# A nanobody against a MobA-like NTP transferase domain

A tyrosine on one helix stood out at the site of this MobA-like NTP transferase domain-containing protein from Methanocaldococcaceae, where several residues of the starting nanobody converged on it. All structures and effects on binding described here were computed from models of the complex, and none was measured.

Target sequence: MDALVMAGGKGTRMGNVEKPIVKLYNKCLIDYVLSSLLKSKVKNIFVAVSPNTPKTKEYIKSTYKDFKNIIAIDTSGNGYINDLNECIGYFSEPFLVVSSDLINLTSKIINSIVDYFYCIKAKNPDVEALAVMIPKEKYPNPSIDFNGLVPVGINVLSPKQGYQKEEIMIIDELIFNINTKDDLKLAEMLLKNKDIKIQ

Starting nanobody: QVQLVESGGGLVQAGGSLRLSCAASGFLFRFGIMHWYRQAPGKEREWVAAITLSRGRTHYADSVKGRFTISRDNAKNTVYLQMNSLKPEDTAVYYCNVEYPLDPDSTAEYWGQGTQVTVSS

Folding the sequences together gives this model.
């Protein structure tokens, strides 16, 4: 399975900065995610950048230049769903989609998601997508929930436009997005106190 | 690209009914929240109703409760607004908008072009 890292957003809630290269303990947010993907069973890693994230594009090309399996790709930067739709043509098989800010996403969790998708697809070949969610009780101050579940910016998608038949995977580990400066402060505190694990 | 296309607007007499449709294109739309807004000439855009696309939970503005019903057909990527007991004050351009919780920047970027509803006395 190949992966797509979404790194083309405006960073509006972070003060209009390039969120993927915001540092936490002297390491860019995207480096946490890429490190875990590199240690997982994922093969090729595409990093979607945009005109909103030119420094992120340069960072990926320079820092990961020796990694044959990390490929920066350009998007228009016109919203998460639009940019994701533009990336579909790079894939011929189901692929993992992750946000660039999931600092506590581990290779163990990535491998379990990949294995779960192929398990359910073997039982039901009509399955085209997977959404990863956690119970809202596990998420501090969720901005939104869907009947007690919080989406965590991790999906498996098929390389097609339009509707996809989707299954939900509920995980019992806190994985959270960093969208605001307050989220970044919370992440700092959780890491300092060893309340979350990173790889 | 995400496209939202409203339809079903028109001229109707007071007390009448219309059904608006918002057809969407794009995957992962299922975790969105679809909103209907309306804007009368010379007024600010006002929120009308919302539905969660995953579970179909509905919310309504007080001015439309009991008269309007929002619904979804996820297989067609379409949301409907059934408008009953229409009043002249319901006259507006009706817009659909999708809020996508995984969009780190804002939900304001996904708007339709609108459909006109005119309620005559």

Numbering ran sequentially along each chain, without an antibody scheme. Initially, the binder's CDR3 lay around that tyrosine, target Tyr80, while CDR1 covered a largely nonpolar surface that included target Leu84, Ile88 and Leu157. Each round modified the running best.

## The target's Tyr163 edge and Asp101 region

Round 1 changed binder Arg30 to Gly in CDR1, where the arginine had only grazed target Glu166. The replacement was a large predicted winner for binding and became the running best. Gly30 itself only brushed target Tyr163, Gln164 and Glu166, but the pose shifted: binder Gln1 formed hydrogen bonds to target Asn82 and Glu86, and binder Asn74 met target Tyr163. Removing the side chain probably let the loop settle differently.

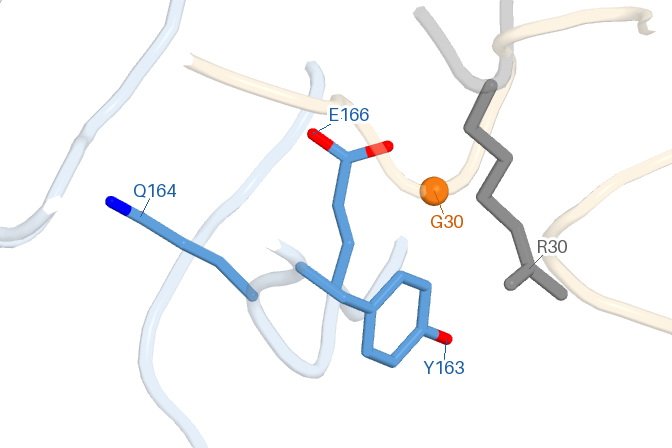
Binder Arg30 to Gly near target Tyr163, Gln164 and Glu166, with the old side chain gray, the new residue orange and the target blue. These views use one predicted model apiece and draw its polar contacts as dashes; the text goes by what most predictions agree on, which may be fewer bonds.

Round 2 changed binder Asp103 to Arg in CDR3. The aspartate had rested against target Asn177 and hydrogen-bonded to Asn179. Predicted binding moved upward, and the arginine was kept. It formed a salt bridge with target Asp101 and hydrogen bonds with Ser99, Asn177 and Asn179, despite the like charge of nearby Lys19. Its long reach and multiple hydrogen-bond donors seemed suited to this polar pocket. Elsewhere, binder Gly30 gained backbone bonds to target Gln164 and Glu166, while binder Gln1 lost its new bonds.

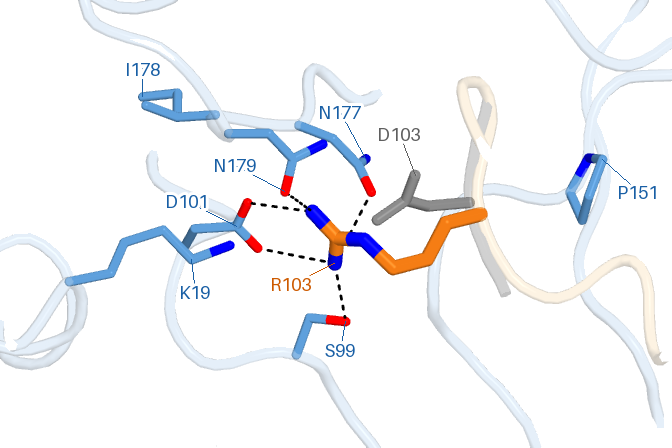
Binder Asp103 to Arg among target Lys19, Ser99, Asp101, Asn177 and Asn179.

Round 3 changed binder Leu28 to Phe. The leucine had lain against target Gly162 and Tyr163, pairing backbone to backbone with Gly162 and Gln164. Modelled binding deteriorated, and leucine stayed. Phe28 made only glancing contact, and the backbone bonds of binder Gly30 also disappeared. The ring may have been too bulky for the two main chains to stay aligned.

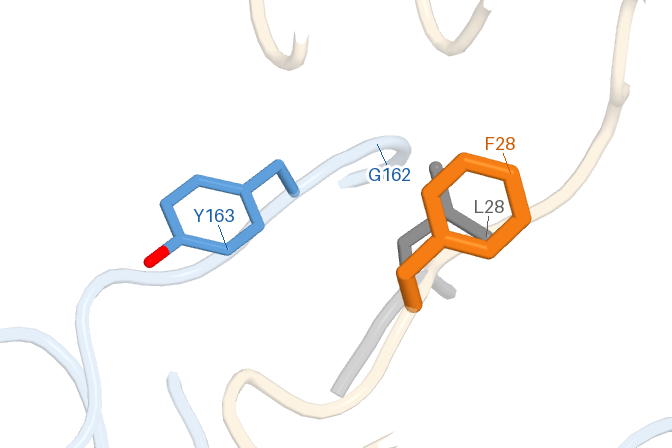
Binder Leu28 to Phe beside target Gly162 and Tyr163.

Round 4 combined binder Phe29 to Leu with Phe31 to Leu. Phe29 had contacted target Ile81, Leu84 and Leu157, while Phe31 had touched Ala131, Phe146 and Glu166 through Ile168. The pair appeared beneficial to predicted binding and was carried forward. Leu29 met target Leu157 and Gln164, and Leu31 retained Phe146, Glu166 and Ile168, along with a backbone bond to Glu166. Binder Pro101 also reached target Met133. Smaller nonpolar side chains may have seated the loops better, although neither replacement could be credited alone.

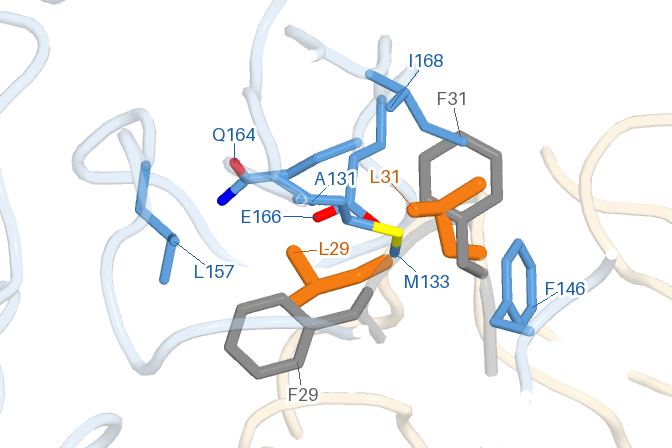
Binder Phe29 to Leu and Phe31 to Leu, with target Phe146, Leu157, Gln164, Glu166 and Ile168.

## CDR3 and the polar pocket

Round 5 changed binder Arg103 to Leu, at the position that had bonded with target Ser99, Asp101, Asn177 and Asn179. This was a heavy loser for predicted binding and was discarded. Leu103 lay against target Tyr80 and Ile81 instead, and binder Leu31 lost target Phe146. A hydrocarbon side chain could supply neither charge nor hydrogen bonds, which probably left CDR3 without its anchor.

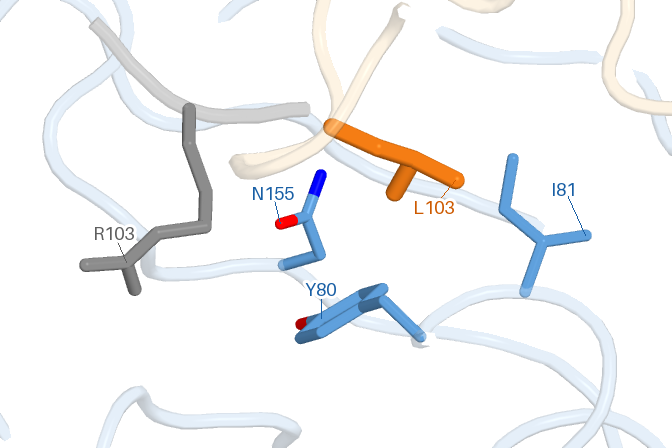
Binder Arg103 to Leu near target Tyr80, Ile81 and Asn155, with the old binder laid onto the new pose.

Round 6 paired binder Pro101 to Met with Arg103 to Thr. The proline had touched target Met133 and Phe146, and the arginine had occupied the polar pocket. The computed direction for binding was downward, so neither was adopted. Met101 contacted target Ile144 and Phe146, while Thr103 only skimmed the pocket. Threonine was probably too short to reproduce the arginine's bonds, though losing proline's rigidity may also have mattered.

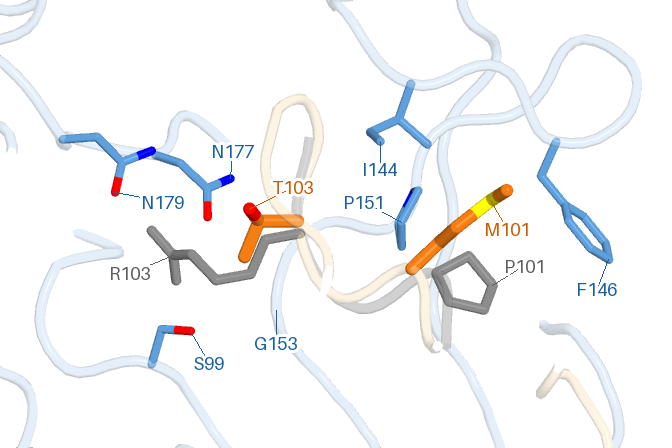
Binder Pro101 to Met and Arg103 to Thr, with target Ser99, Ile144, Phe146, Asn177 and Asn179.

## CDR1 between the helix and the Gly162 to Glu166 stretch

Round 7 combined binder Gly26 to Ser with Leu31 to Asn. Gly26 had paired with the backbone of target Gly162, and Leu31 had contacted Phe146, Glu166 and Ile168. Predicted binding declined, and the running best stood. Ser26 preserved the backbone bond, and Asn31 added a hydrogen bond to target Glu166 but lost Ile168. That bond may have been poor compensation for reduced nonpolar contact, although the serine's effect was not separated.

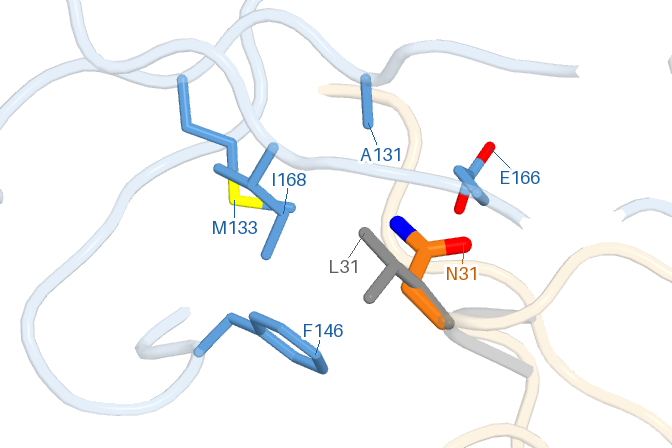
Binder Leu31 to Asn beside target Phe146, Glu166 and Ile168.

Round 8 changed binder Gly30 to Tyr. The glycine backbone had bonded to target Gln164 and Glu166. The replacement appeared strongly detrimental to modelled binding and was rejected. Tyr30 leaned on target Tyr163 and Glu166, but the backbone bonds were gone. As with the original arginine, a large side chain here seemed to obstruct close approach of the main chain.

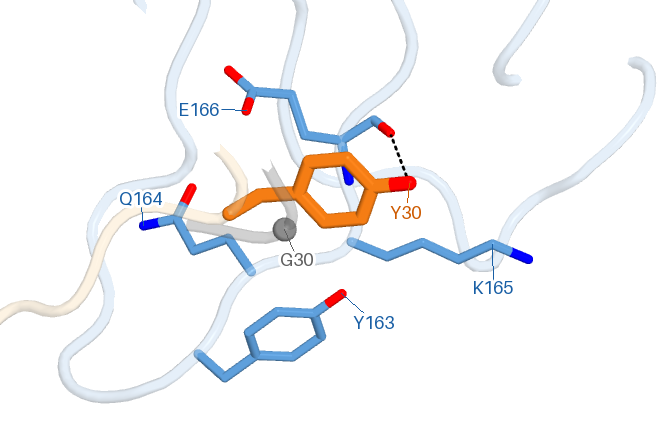
Binder Gly30 to Tyr alongside target Tyr163 through Glu166.

Round 9 paired binder Phe27 to Trp with Leu28 to Ile. Phe27 had nestled among target Ile81, Leu84, Asn85, Ile88 and Leu157, and Leu28 had touched Tyr163. The pair was a predicted loser for binding and was set aside. Trp27 hydrogen-bonded to the backbone of target Ile81 but lost Leu84, Ile88 and Leu157. Ile28 kept its backbone pairing but lost target Tyr163. Either shape change could have spoiled the fit.

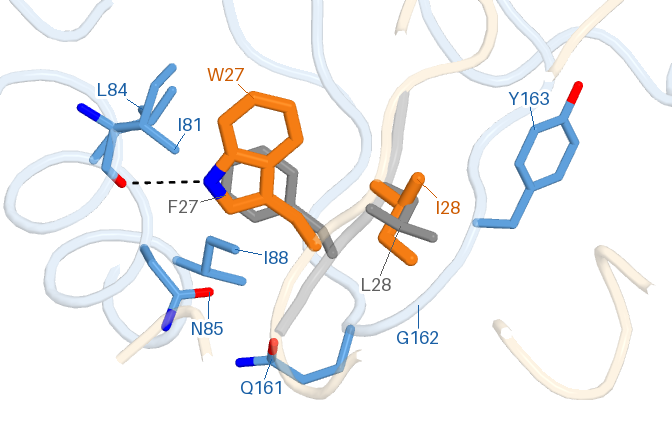
Binder Phe27 to Trp and Leu28 to Ile, with target Ile81, Leu84, Asn85, Ile88 and Tyr163.

Round 10 combined binder Phe27 to His, at the same nonpolar patch, with Arg103 to Lys, where arginine had bridged to target Asp101. Computed binding went down, and both earlier residues remained. His27 gained hydrogen bonds to target Asn85 but lost Leu157. Lys103 touched target Tyr80 and stayed near Lys19, without the salt bridge or hydrogen bonds. Positive charge alone thus seemed insufficient for the pocket, although histidine may have shared responsibility.

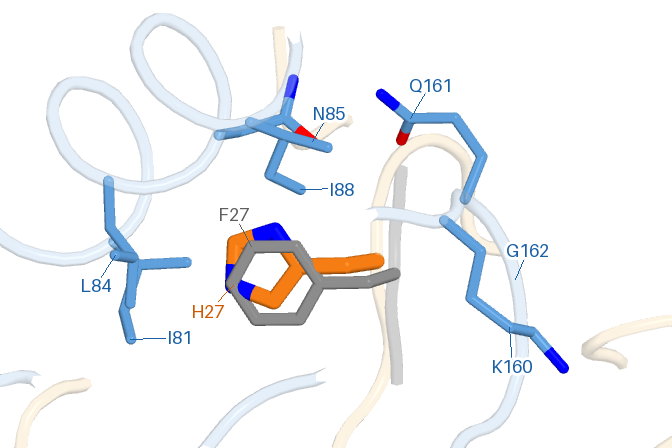
Binder Phe27 to His among target Ile81, Leu84, Asn85 and Ile88.

## Contacts across the CDR loops

Round 11 paired binder Leu29 to Arg with Tyr100 to Asp. Leu29 had contacted target Leu157 and Gln164, and Tyr100 had covered Ile81. Binding worsened in the prediction, and the pair was dropped. Arg29 kept target Leu157 and formed a salt bridge with Glu166, while Asp100 scarcely reached Ile81. Placing charges beside nonpolar surfaces may have cost more than the bridge returned.

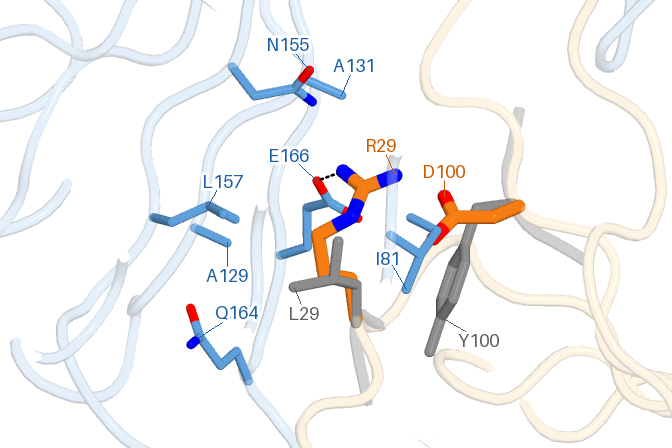
Binder Leu29 to Arg and Tyr100 to Asp, with target Ile81, Leu157, Gln164 and Glu166.

Round 12 combined binder Gly30 to Asp with Thr107 to Arg. Gly30 had made backbone bonds to target Gln164 and Glu166, and Thr107 had grazed Ile144. Together they appeared detrimental to predicted binding and were not retained. Asp30 kept the Gln164 pairing, hydrogen-bonded to target Tyr163 and formed a salt bridge with Lys165, while Arg107 settled against target Ile144. The aspartate's like charge near target Glu166 may have offset these gains, but the contacts did not settle the cause.

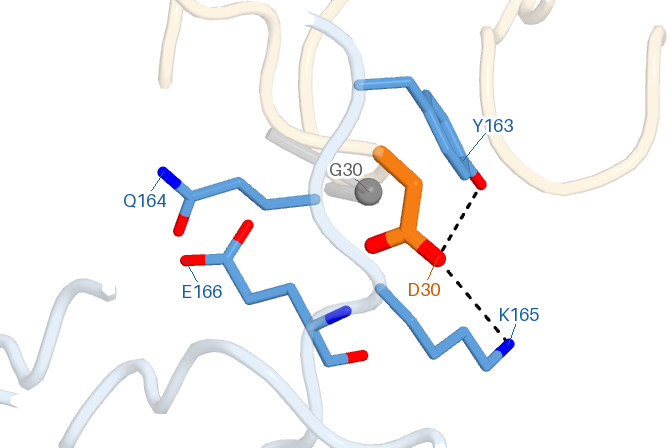
Binder Gly30 to Asp beside target Tyr163, Gln164, Lys165 and Glu166.

Round 13 paired binder Ser54 to Gly in CDR2 with Leu102 to Ile in CDR3. Ser54 had brushed target Tyr163, while Leu102 had touched Tyr80 and paired with the backbone of Gly153. The combination was a predicted winner for binding and became the running best. Both positions kept the same contacts. Binder Leu29 gained target Glu166 and binder Pro101 gained target Pro151, while binder Pro104 lost target Pro151 and Val152. These small rearrangements did not clearly explain the gain.

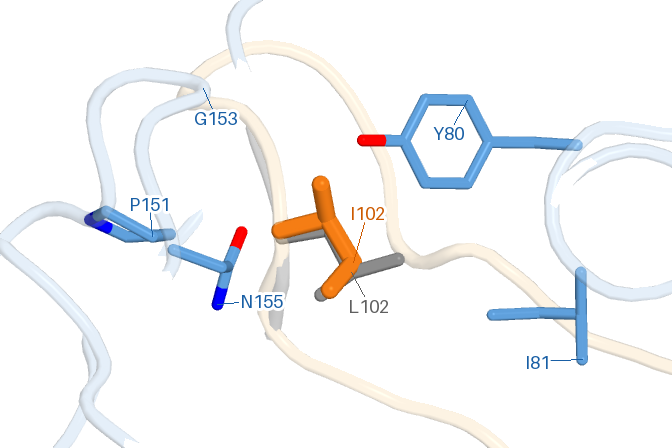
Binder Leu102 to Ile near target Tyr80, Pro151 and Gly153.

Round 14 combined binder Leu29 to Asp with Leu31 to Asn. Leu29 had contacted target Leu157, Gln164 and Glu166, and Leu31 had contacted Phe146, Glu166 and Ile168. Predicted binding fell sharply, and both leucines stayed. Asp29 lost its packing and sat near the like charge of target Glu166. Asn31 kept its neighbors but traded its backbone bond to Glu166 for a side-chain bond. Repulsion and reduced hydrophobic burial were plausible causes.

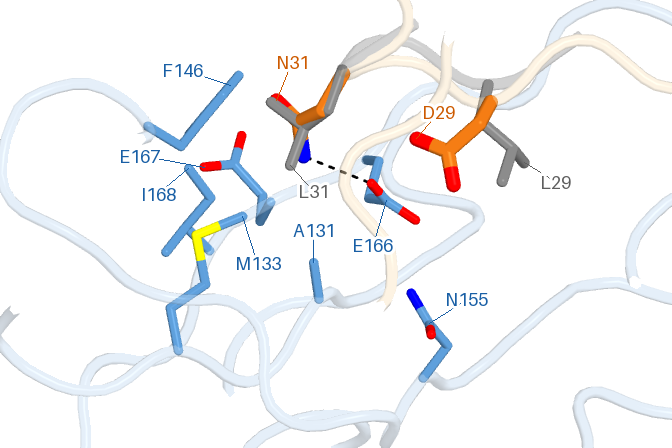
Binder Leu29 to Asp and Leu31 to Asn, with target Phe146, Glu166 and Ile168.

Round 15 paired binder Phe27 to Gly with Tyr100 to Pro. Phe27 had filled the patch around target Leu84, Ile88 and Leu157, and both rings had touched Ile81. Modelled binding deteriorated greatly, and the pair was discarded. The complex could not be placed with confidence, so no new contacts could be assigned. Removing both rings probably stripped away important packing, and proline may also have distorted CDR3.

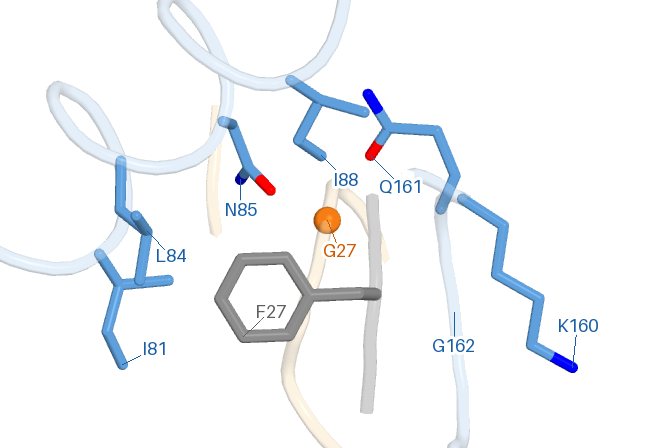
Binder Phe27 to Gly, with target Ile81, Leu84, Asn85 and Ile88.

## The preferences of the site

The overall best design came from round 13 and carried Leu29, Gly30, Leu31, Gly54, Ile102 and Arg103. Its predicted binding was far better than that of the start, and its interface was modelled with confidence.

Final nanobody: QVQLVESGGGLVQAGGSLRLSCAASGFLLGLGIMHWYRQAPGKEREWVAAITLGRGRTHYADSVKGRFTISRDNAKNTVYLQMNSLKPEDTAVYYCNVEYPIRPDSTAEYWGQGTQVTVSS

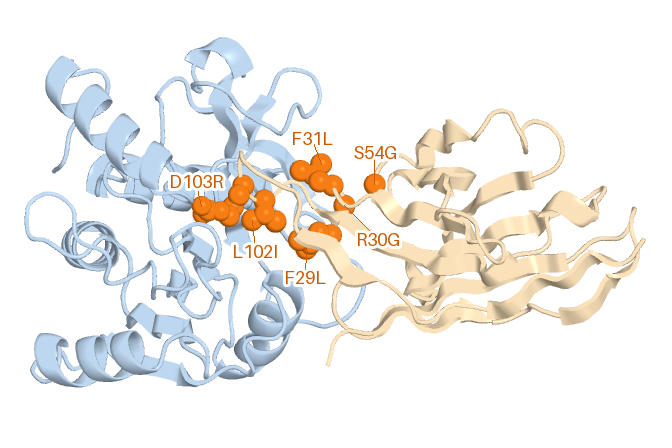
The whole final complex, with the target pale blue, the binder pale orange and side chains that differ from the start as orange spheres.

The predictions favored a CDR1 whose backbone paired with target Gly162 and Gln164, with leucine at binder position 28 and glycine at 30. Nonpolar side chains flanked this pairing: binder Phe27 among target Leu84, Ile88 and Leu157, binder Leu29 on target Leu157, and binder Leu31 on target Phe146 and Ile168. In CDR3, they favored binder Arg103 in the pocket formed by target Ser99, Asp101, Asn177 and Asn179, supported by binder Tyr100 and Ile102 against target Ile81 and Tyr80, respectively.

They disfavored bulky rings at binder positions 28 and 30 and the loss of Arg103. On the less direct evidence of paired replacements, they also disfavored altering Phe27 or placing polar or charged side chains at 29, 31 and 100, even where these added a hydrogen bond or salt bridge.